Side-chain swaps in a nanobody against a LiaF-like domain

The target is the cell wall-active antibiotics response LiaF-like C-terminal domain-containing protein from Sphaerimonospora thailandensis, and the sequence used may be just one domain of it.

Target sequence: MNGIPKKTGRFVWHPVGAVQIGDYAVSVGEGRLDLSDLALGPGARVRFNASVSVGQLTVIVPATARVEVHGYARLGEVKIGHRVEDGTGVRFDRVLEPEVTGTSDAPTIELHVRAGIGDVEVRPAA

The binder is a 114-residue nanobody, numbered sequentially rather than by an antibody scheme.

Starting sequence: QVQLVETGGGLVQPGGSLRLSCTASGFTISSKFMTWYRQAPGKQRELVAVILSSGRYTNYTDSVRGRFTISRDNTKNMVYLQMNSLKPEDTAVYYCNVNGSVSWGQGTQVTVSS

Predicted structure:
């Protein structure tokens, strides 16, 4: 028996469908939430919550969706796209627009990311 | 391969100081957060200190705040724990850890005893 918190280590999640929409958390370590292959219908709106208590969190978002990012770090850094805010009690909100335009209704991902002590990065898929 | 090696432990009197070192090999620490943990006999391993990748942000468990200082030297690929005003309850095996990895080094024993 040891005192290491549950969800310690490196975790990688790759949701592709509706039943995987929801909450993803790491206690101590590194989390990677890869939404690049998430299947969303036109005009859909979904919410993801991702968090790390101590460590690093990376969320990769699809280029086909509008992503409303709400970032928070109690101590550390929030990077969304090419913009970075760091310090204590960082609140950093930003919208990442989809690369594809036209008359179609791009889906929207409402993304809430939080770190206790650590760094959060949200970036588009390459 | 990827290794973390802890050194600098030893026997010290209460009120004394020790500086622990953690040497990383097989990877660079410059983009990683680093932590120190400790485990006393019969107790669970506990987080002691954390330092983020830039070195600008640190945090400590309450029992060591003000006495211990975590630091890093990314050019030497090393992490340190300066331990001052040591108390018998600081007696433990101390481990460094990278990015919350489940892999552990051998640790270094710190014993605070008169």
């Amino acid at each position: 028996m040891n005192g290491i918190p549950k969800k310690t280590g490196r975790f990688v999640w790759h949701p592709v469908g509706a039943v995987q929409i929801g909450d993803y958390a790491v206690s101590v370590g590194e989390g990677r939430l890869d939404l690049s292959d998430l299947a969303l219908g036109p005009g859909a709106r979904v919410r993801f919550n991702a968090s790390v208590s101590v460590g690093q969190l990376t969320v990769i978002v699809p280029a086909t969706a509008r992503v409303e990012v709400h970032g928070y770090a109690r101590l550390g850094e929030v990077k969304i796209g090419h913009r970075v805010e760091d310090g204590t009690g960082v609140r950093f909100d930003r919208v990442l627009e989809p690369e594809v335009t036209g008359t179609s209704d791009a889906p929207t991902i409402e993304l809430h990311v939080r770190a206790g002590i650590g760094d959060v990065e949200v970036r588009p898929a390459a | 391969q990827v290794q973390l090696v802890e050194t600098g432990g030893g026997l010290v009197q209460p009120g004394g100081s020790l500086r622990l070192s953690c040497t990383a090999s097989g990877f660079t620490i410059s983009s990683k957060f680093m932590t120190w943990y400790r485990q006393a006999p019969g107790k669970q391993r506990e987080l002691v200190a954390v330092i983020l990748s830039s070195g600008r942000y640190t945090n400590y468990t309450d029992s060591v705040r003000g006495r211990f200082t975590i630091s890093r030297d990314n050019t030497k690929n090393m992490v340190y724990l300066q331990m001052n005003s040591l108390k018998p309850e600081d007696t433990a095996v101390y481990y460094c850890n990278v990015n919350g990895s489940v892999s552990w080094g051998q640790g270094t024993q710190v014993t605070v005893s008169s």

The site on the target combines strand residues (Thr8, Gly9, Glu30, Gln56, Asp86 and Ile117 to Asp119) with the N-terminal tail and loops bearing Val28, Gly29, Val54, Gly55, Leu75, Gly76 and Gly87. All structures and effects on binding here are computed, not measured. Each mutant is made from, and compared with, the best design so far, called the parent.

The first mutant combines p.Leu52Asp in CDR2 with p.Val102Pro in CDR3, and is predicted to bind less avidly than the parent. Leu52 lies against the target's Ile117 and Gly118, while Val102 only grazes its Thr8. The mutant has no reliable pose. A carboxylate may suit that nonpolar patch poorly, and proline may constrain the loop, but their effects cannot be separated.

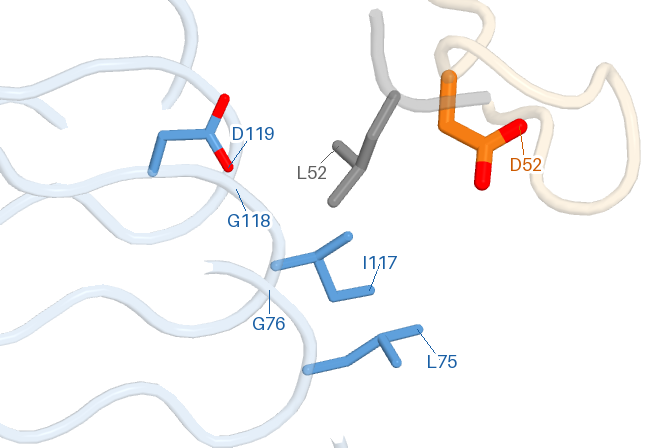
The p.Leu52Asp swap near target Ile117, Gly118 and Asp119, with the old side chain gray, the new one orange and target residues blue. Here and below, any dashes link polar atoms that lie close in one sampled model; some don't hold up in repeat predictions, and the text doesn't count them.

For p.Val102Leu alone, the computed result is a loss of binding relative to the parent. Valine's marginal touch on the target's Thr8 gives way to a complex that cannot be placed with confidence, so the contacts do not explain why this conservative swap costs anything.

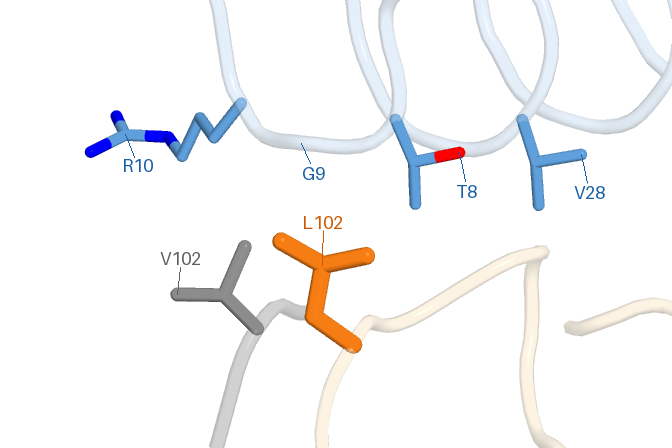
The p.Val102Leu swap with target Thr8, Gly9, Arg10 and Val28.

Together, p.Ser31Asp in CDR1 and p.Val102Leu likely favor complex formation. The longer Leu102 now packs against the target's Thr8, and Asp31 keeps serine's backbone hydrogen bond to its Gln56. Only Asp31 distinguishes this mutant from the previous one, so it helps when Leu102 is present, although its unchanged contact does not show how. Both swaps are carried forward.

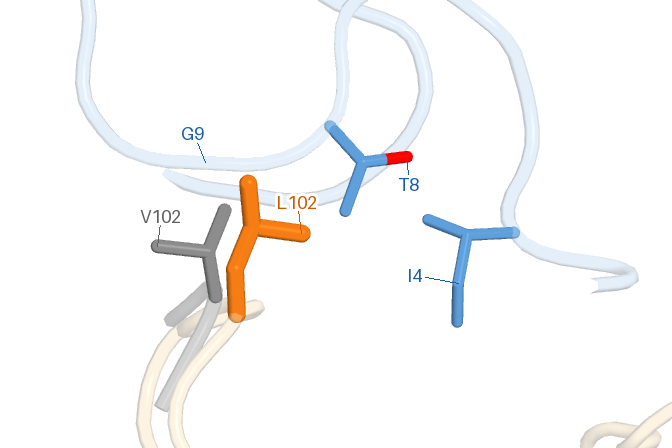
The p.Val102Leu swap with target Ile4, Thr8 and Gly9.

With p.Asn59Trp in CDR2, the modelled association is stronger than in the parent. Both side chains rest on the target's Ile117, but an indole offers a branched hydrocarbon much more nonpolar surface than an amide does, which plausibly explains the gain. In the framework, Arg45 gains a backbone-to-backbone hydrogen bond with the target's Gly3, while Gln44 stops packing against its Asn2. Trp59 joins the parent.

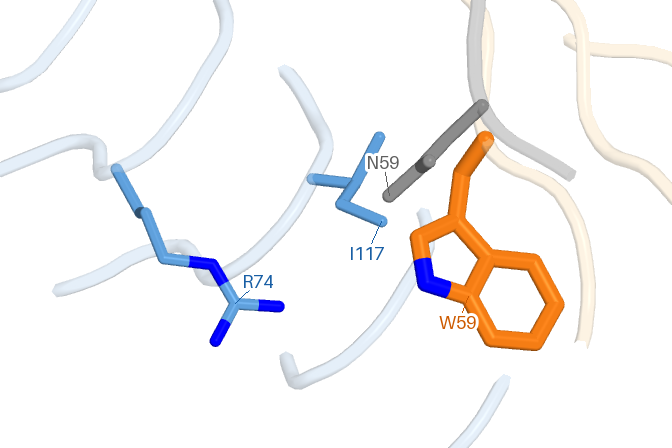
The p.Asn59Trp swap with target Arg74 and Ile117.

The mutant carrying p.Phe33Ser and p.Leu102Tyr is expected to bind far less avidly than the parent. Phe33, in CDR1, covers the target's Val28, Gly29, Val54, Gly55 and Gln56, and Leu102 leans on its Thr8. No dependable pose remains. Serine is probably too small to replace the ring, though the bulky tyrosine may share the blame.

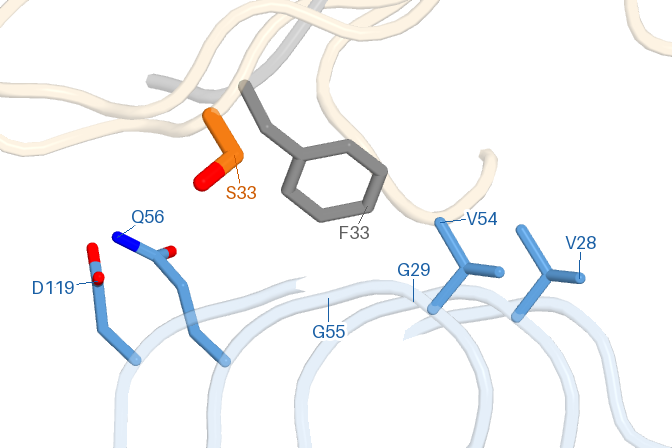
The p.Phe33Ser swap with target Val28, Gly29, Val54, Gly55 and Gln56.

Pairing p.Asp31Glu with p.Leu102Ala gives a predicted loss in binding. Glu31 preserves both the negative charge and the backbone hydrogen bond to the target's Gln56, whereas Ala102 has no lasting contact where leucine reaches its Thr8. The lost packing is the more visible explanation, but neither swap is isolated.

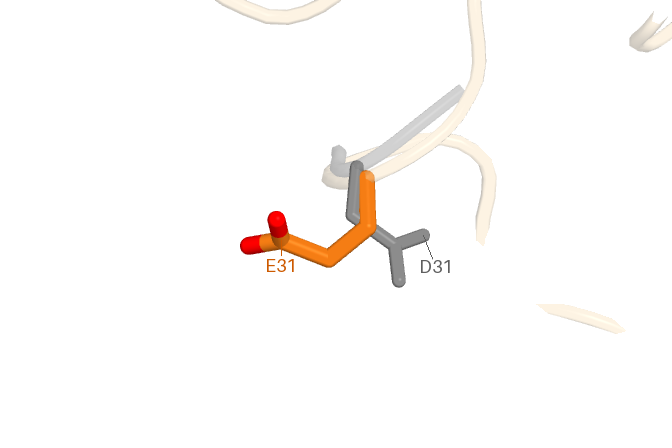
The p.Asp31Glu swap, with no target residue near enough to be drawn.

On its own, p.Phe33Arg likely disfavors complex formation, and strongly. The ring's packing across the target's valine and glycine loops gives way to an uncertain pose. Arginine has ample size, so the inference is that this surface needs a flat, nonpolar partner, which a flexible charged chain cannot supply.

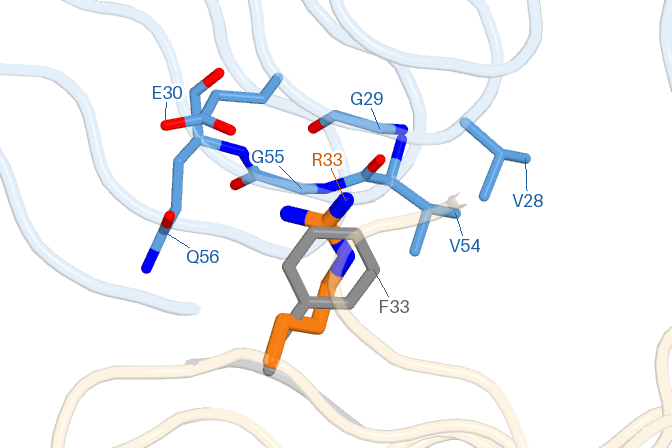
The p.Phe33Arg mutant overlaid on the parent's pose, with target Val28, Gly29, Glu30, Val54, Gly55 and Gln56.

With p.Leu52Ile, the computed association is much weaker than in the parent. Leucine contacts the target's Ile117 and Gly118, but isoleucine keeps only Gly118. The two side chains are isomers, so shape seems to matter here: branching closer to the backbone apparently leaves Ile117 out of reach.

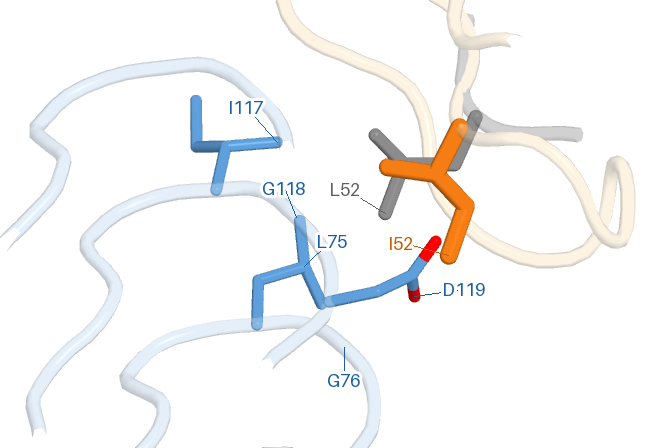
The p.Leu52Ile swap with target Leu75, Gly76, Ile117, Gly118 and Asp119.

The mutant with p.Ser53Arg in CDR2 and p.Gly100Leu in CDR3 is likely to bind far less avidly than the parent. Ser53 just brushes the target's Asp119, and Gly100 makes a backbone-to-backbone hydrogen bond with its Gly9. Arginine could in principle pair with the aspartate, but no credible pose emerges. Either added side chain might crowd the interface.

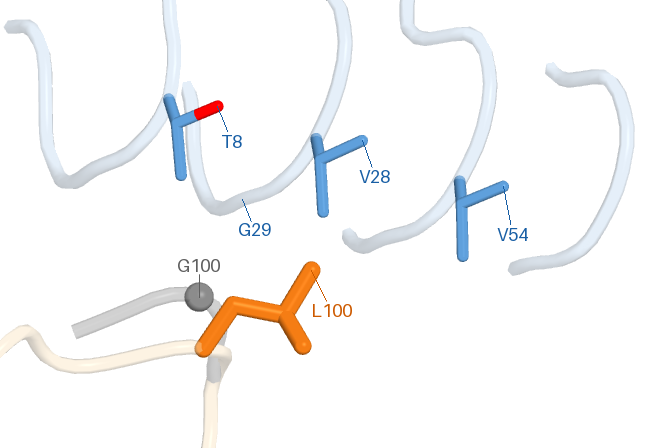
The p.Gly100Leu swap with target Thr8, Val28, Gly29 and Val54.

For p.Gly100Phe alone, the prediction is a large loss in binding. The parent's main-chain bond to the target's Gly9 is replaced by no well-defined arrangement. Glycine permits close approach and backbone angles that other residues resist, and this position probably needs one or both.

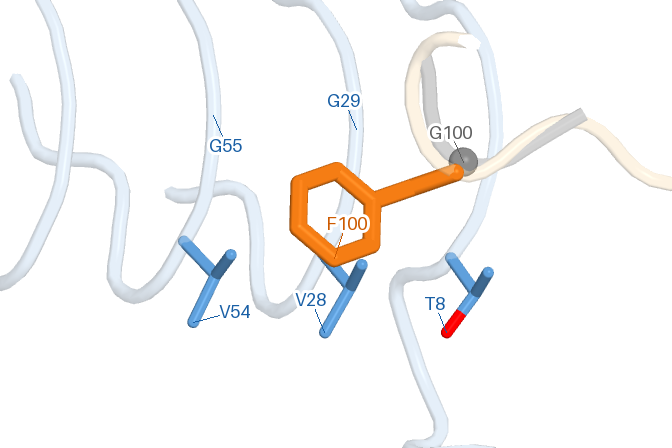
The p.Gly100Phe mutant superposed on the parent's pose, with target Thr8, Val28, Gly29, Val54 and Gly55.

The swaps p.Arg56Lys in CDR2 and p.Asn99Ile in CDR3 together likely disfavor complex formation. Lysine retains arginine's salt bridge with the target's Asp86. Position 99 trades a hydrogen bond to the target's Gln56 for packing on its Val28, Val54 and Gly55. The binder's Phe33 leaves target Val28 and Gly29 and picks up Gly118 and Asp119, and the binder's Asp31 loses its backbone bond. Isoleucine may be displacing the ring from its patch, though a contribution from lysine cannot be excluded.

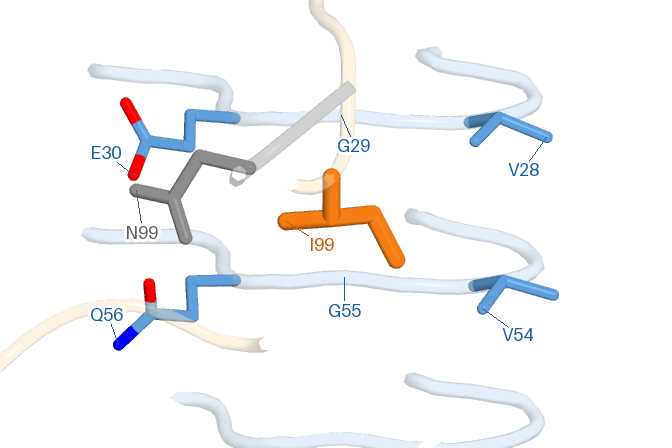
The p.Asn99Ile swap with target Val28, Gly29, Glu30, Val54, Gly55 and Gln56.

With p.Leu52Phe and p.Asn99Ser, the modelled association is much weaker than in the parent. Leucine's fit on the target's Ile117 and Gly118 and asparagine's hydrogen bond to its Gln56 are both at stake, and the mutant cannot be reliably positioned. Phenylalanine may be too bulky for a spot already sensitive to shape, but this pair alone cannot settle that.

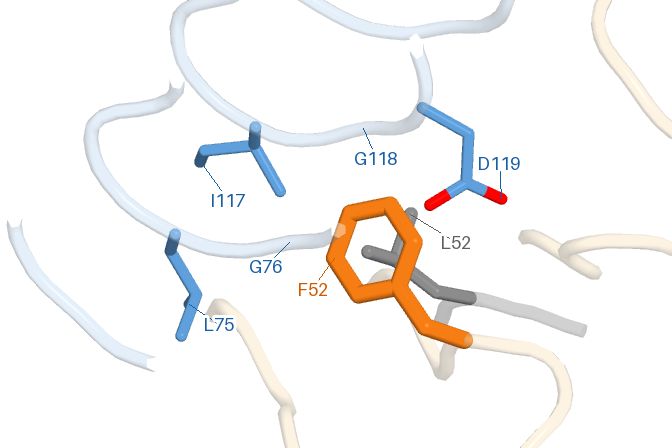
The p.Leu52Phe swap with target Leu75, Gly76, Ile117, Gly118 and Asp119.

The p.Phe33Asn mutant is predicted to bind far less avidly than the parent. The ring's broad contact around the target's Val28 and Val54 again yields to an unresolved pose. With serine and arginine, this suggests that polar side chains of any size are poor substitutes here.

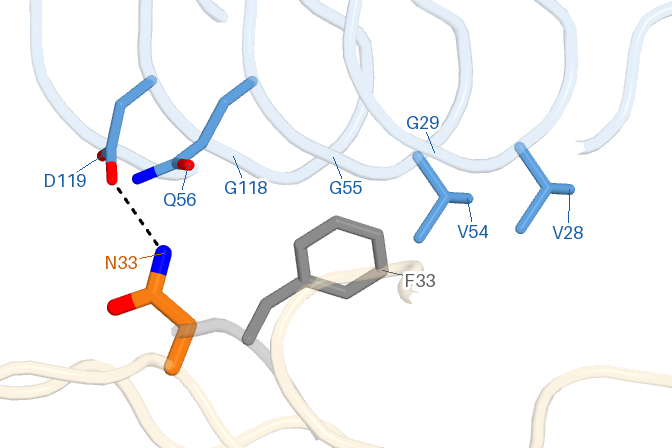
The p.Phe33Asn swap with target Val28, Gly29, Val54, Gly55 and Gln56.

For p.Thr58Ser in CDR2 with p.Asn99Ser, the computed result is a gain in binding over the parent. Position 58 only skims the target's Leu75, before and after. Ser99 gives up asparagine's hydrogen bond to the target's Gln56 and instead packs against and hydrogen-bonds to its Glu30, a good match of hydroxyl to carboxylate. That is the visible change, although the credit belongs to the pair. Since serine is tolerated here, Phe52 is the likelier cause of the earlier loss with Ser99. Both serines pass into the parent.

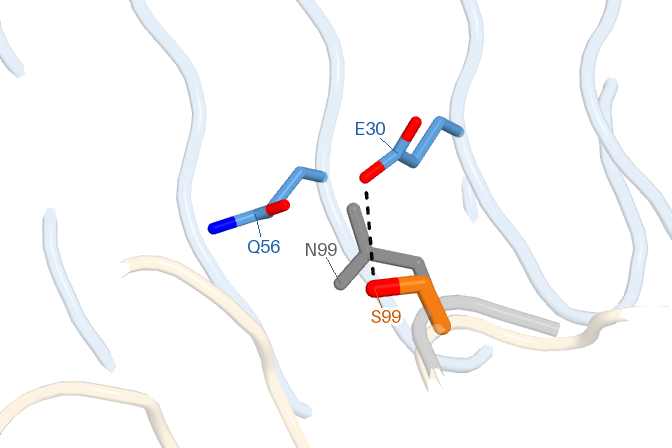
The p.Asn99Ser swap with target Glu30 and Gln56.

In combination, p.Arg56Ser and p.Tyr57His in CDR2 likely disfavor complex formation by a wide margin. Arginine's salt bridge with the target's Asp86 dwindles to a faint touch. Histidine keeps tyrosine's hydrogen bond to Asp86 and its packing on the target's Leu75, Gly76 and Gly87, but loses the packing on Asp86 and the bond to the Gly87 backbone. Farther off, the binder's Asp31 and Leu47 lose hold of target Gln56 and Met1, respectively. Weakening the grip around Asp86 may therefore unsettle the wider interface.

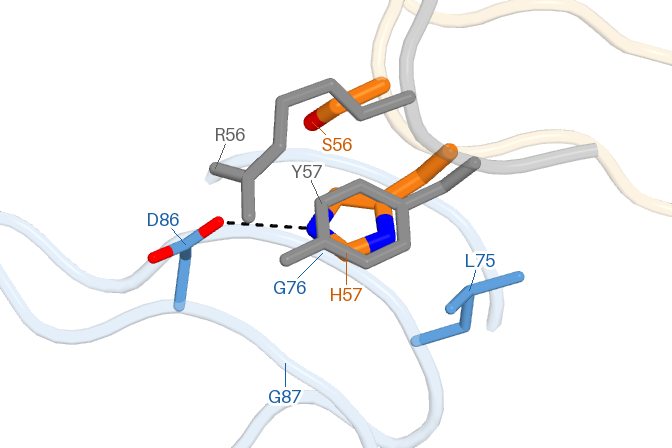
The p.Tyr57His and p.Arg56Ser swaps with target Leu75, Gly76, Asp86 and Gly87.

With p.Asp31Thr and p.Leu52Arg, the predicted association is much weaker than in the parent. Thr31 keeps the backbone bond to the target's Gln56. Arg52 abandons the target's Ile117 and Gly118 to lie on its Gly76 and form salt bridges with its Asp86 and Asp119. The binder's Lys32 gains a salt bridge to target Glu30 but approaches the like-charged Arg10, and the binder's Phe33 slides off target Val28, Gly29 and Val54 toward Gly118. The new charge pairs apparently fail to repay the lost nonpolar packing, and removing Asp31 may add to the cost.

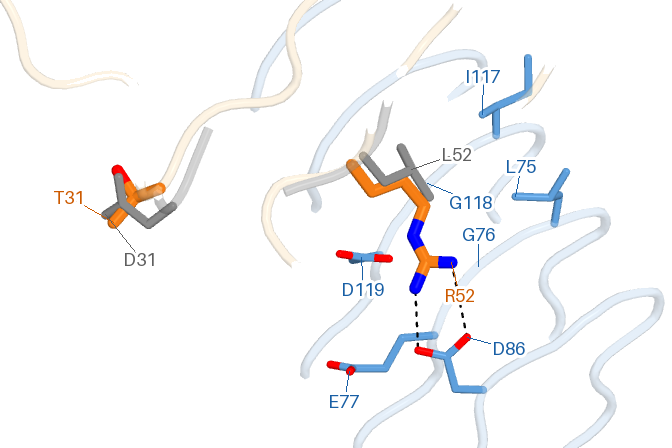
The p.Leu52Arg and p.Asp31Thr swaps with target Gly76, Asp86, Ile117, Gly118 and Asp119.

The mutant with p.Asp31Ala and p.Gly100Leu is expected to bind far less avidly than the parent. The parent uses these positions for backbone bonds to the target's Gln56 and Gly9, and the mutant has no trustworthy pose. The loss fits the other bulky replacements of Gly100, though alanine's share is unknown.

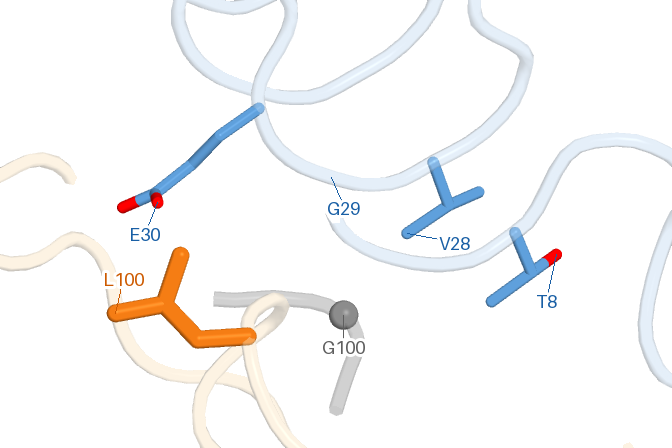
The p.Gly100Leu mutant overlaid on the parent's pose, with target Thr8, Val28, Gly29 and Glu30.

The best design overall carries p.Ser31Asp, p.Thr58Ser, p.Asn59Trp, p.Asn99Ser and p.Val102Leu. It is predicted to bind far better than the starting nanobody, with moderate confidence in the modelled interface.

Final sequence: QVQLVETGGGLVQPGGSLRLSCTASGFTISDKFMTWYRQAPGKQRELVAVILSSGRYSWYTDSVRGRFTISRDNTKNMVYLQMNSLKPEDTAVYYCNVSGSLSWGQGTQVTVSS

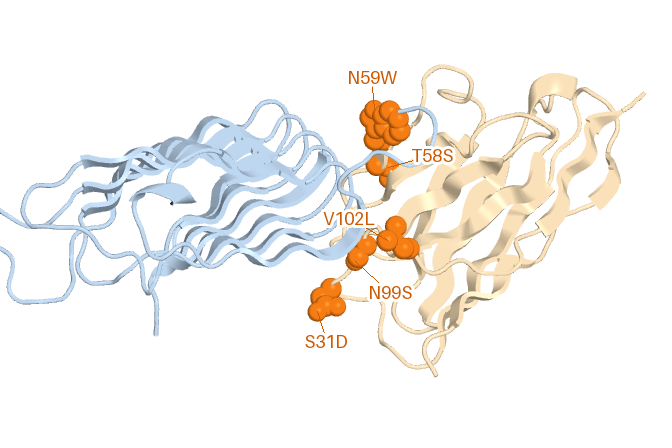
The whole final complex, with the target pale blue, the binder pale orange and the side chains that differ from the start as orange spheres.

Against this target, the predictions favor closely fitted nonpolar side chains: Phe33 over the target's Val28 and Val54 loops, Leu52 on its Ile117 and Gly118, and Trp59 on its Ile117. They favor keeping Gly100 for the backbone bond to the target's Gly9, and a positive residue at 56 with Tyr57 around its Asp86. A small hydroxyl at 99, facing the target's Glu30, is favored alongside Ser58. Leu102 on the target's Thr8 is favored in company with Asp31, but not alone. Framework residues Tyr37, Gln44, Arg45, Leu47 and Trp104 hold the target's N-terminal tail and remain untested. The predictions argue against polar or charged residues at 33, bulk at 100, and changes of shape or charge at 52, even when these bring new salt bridges.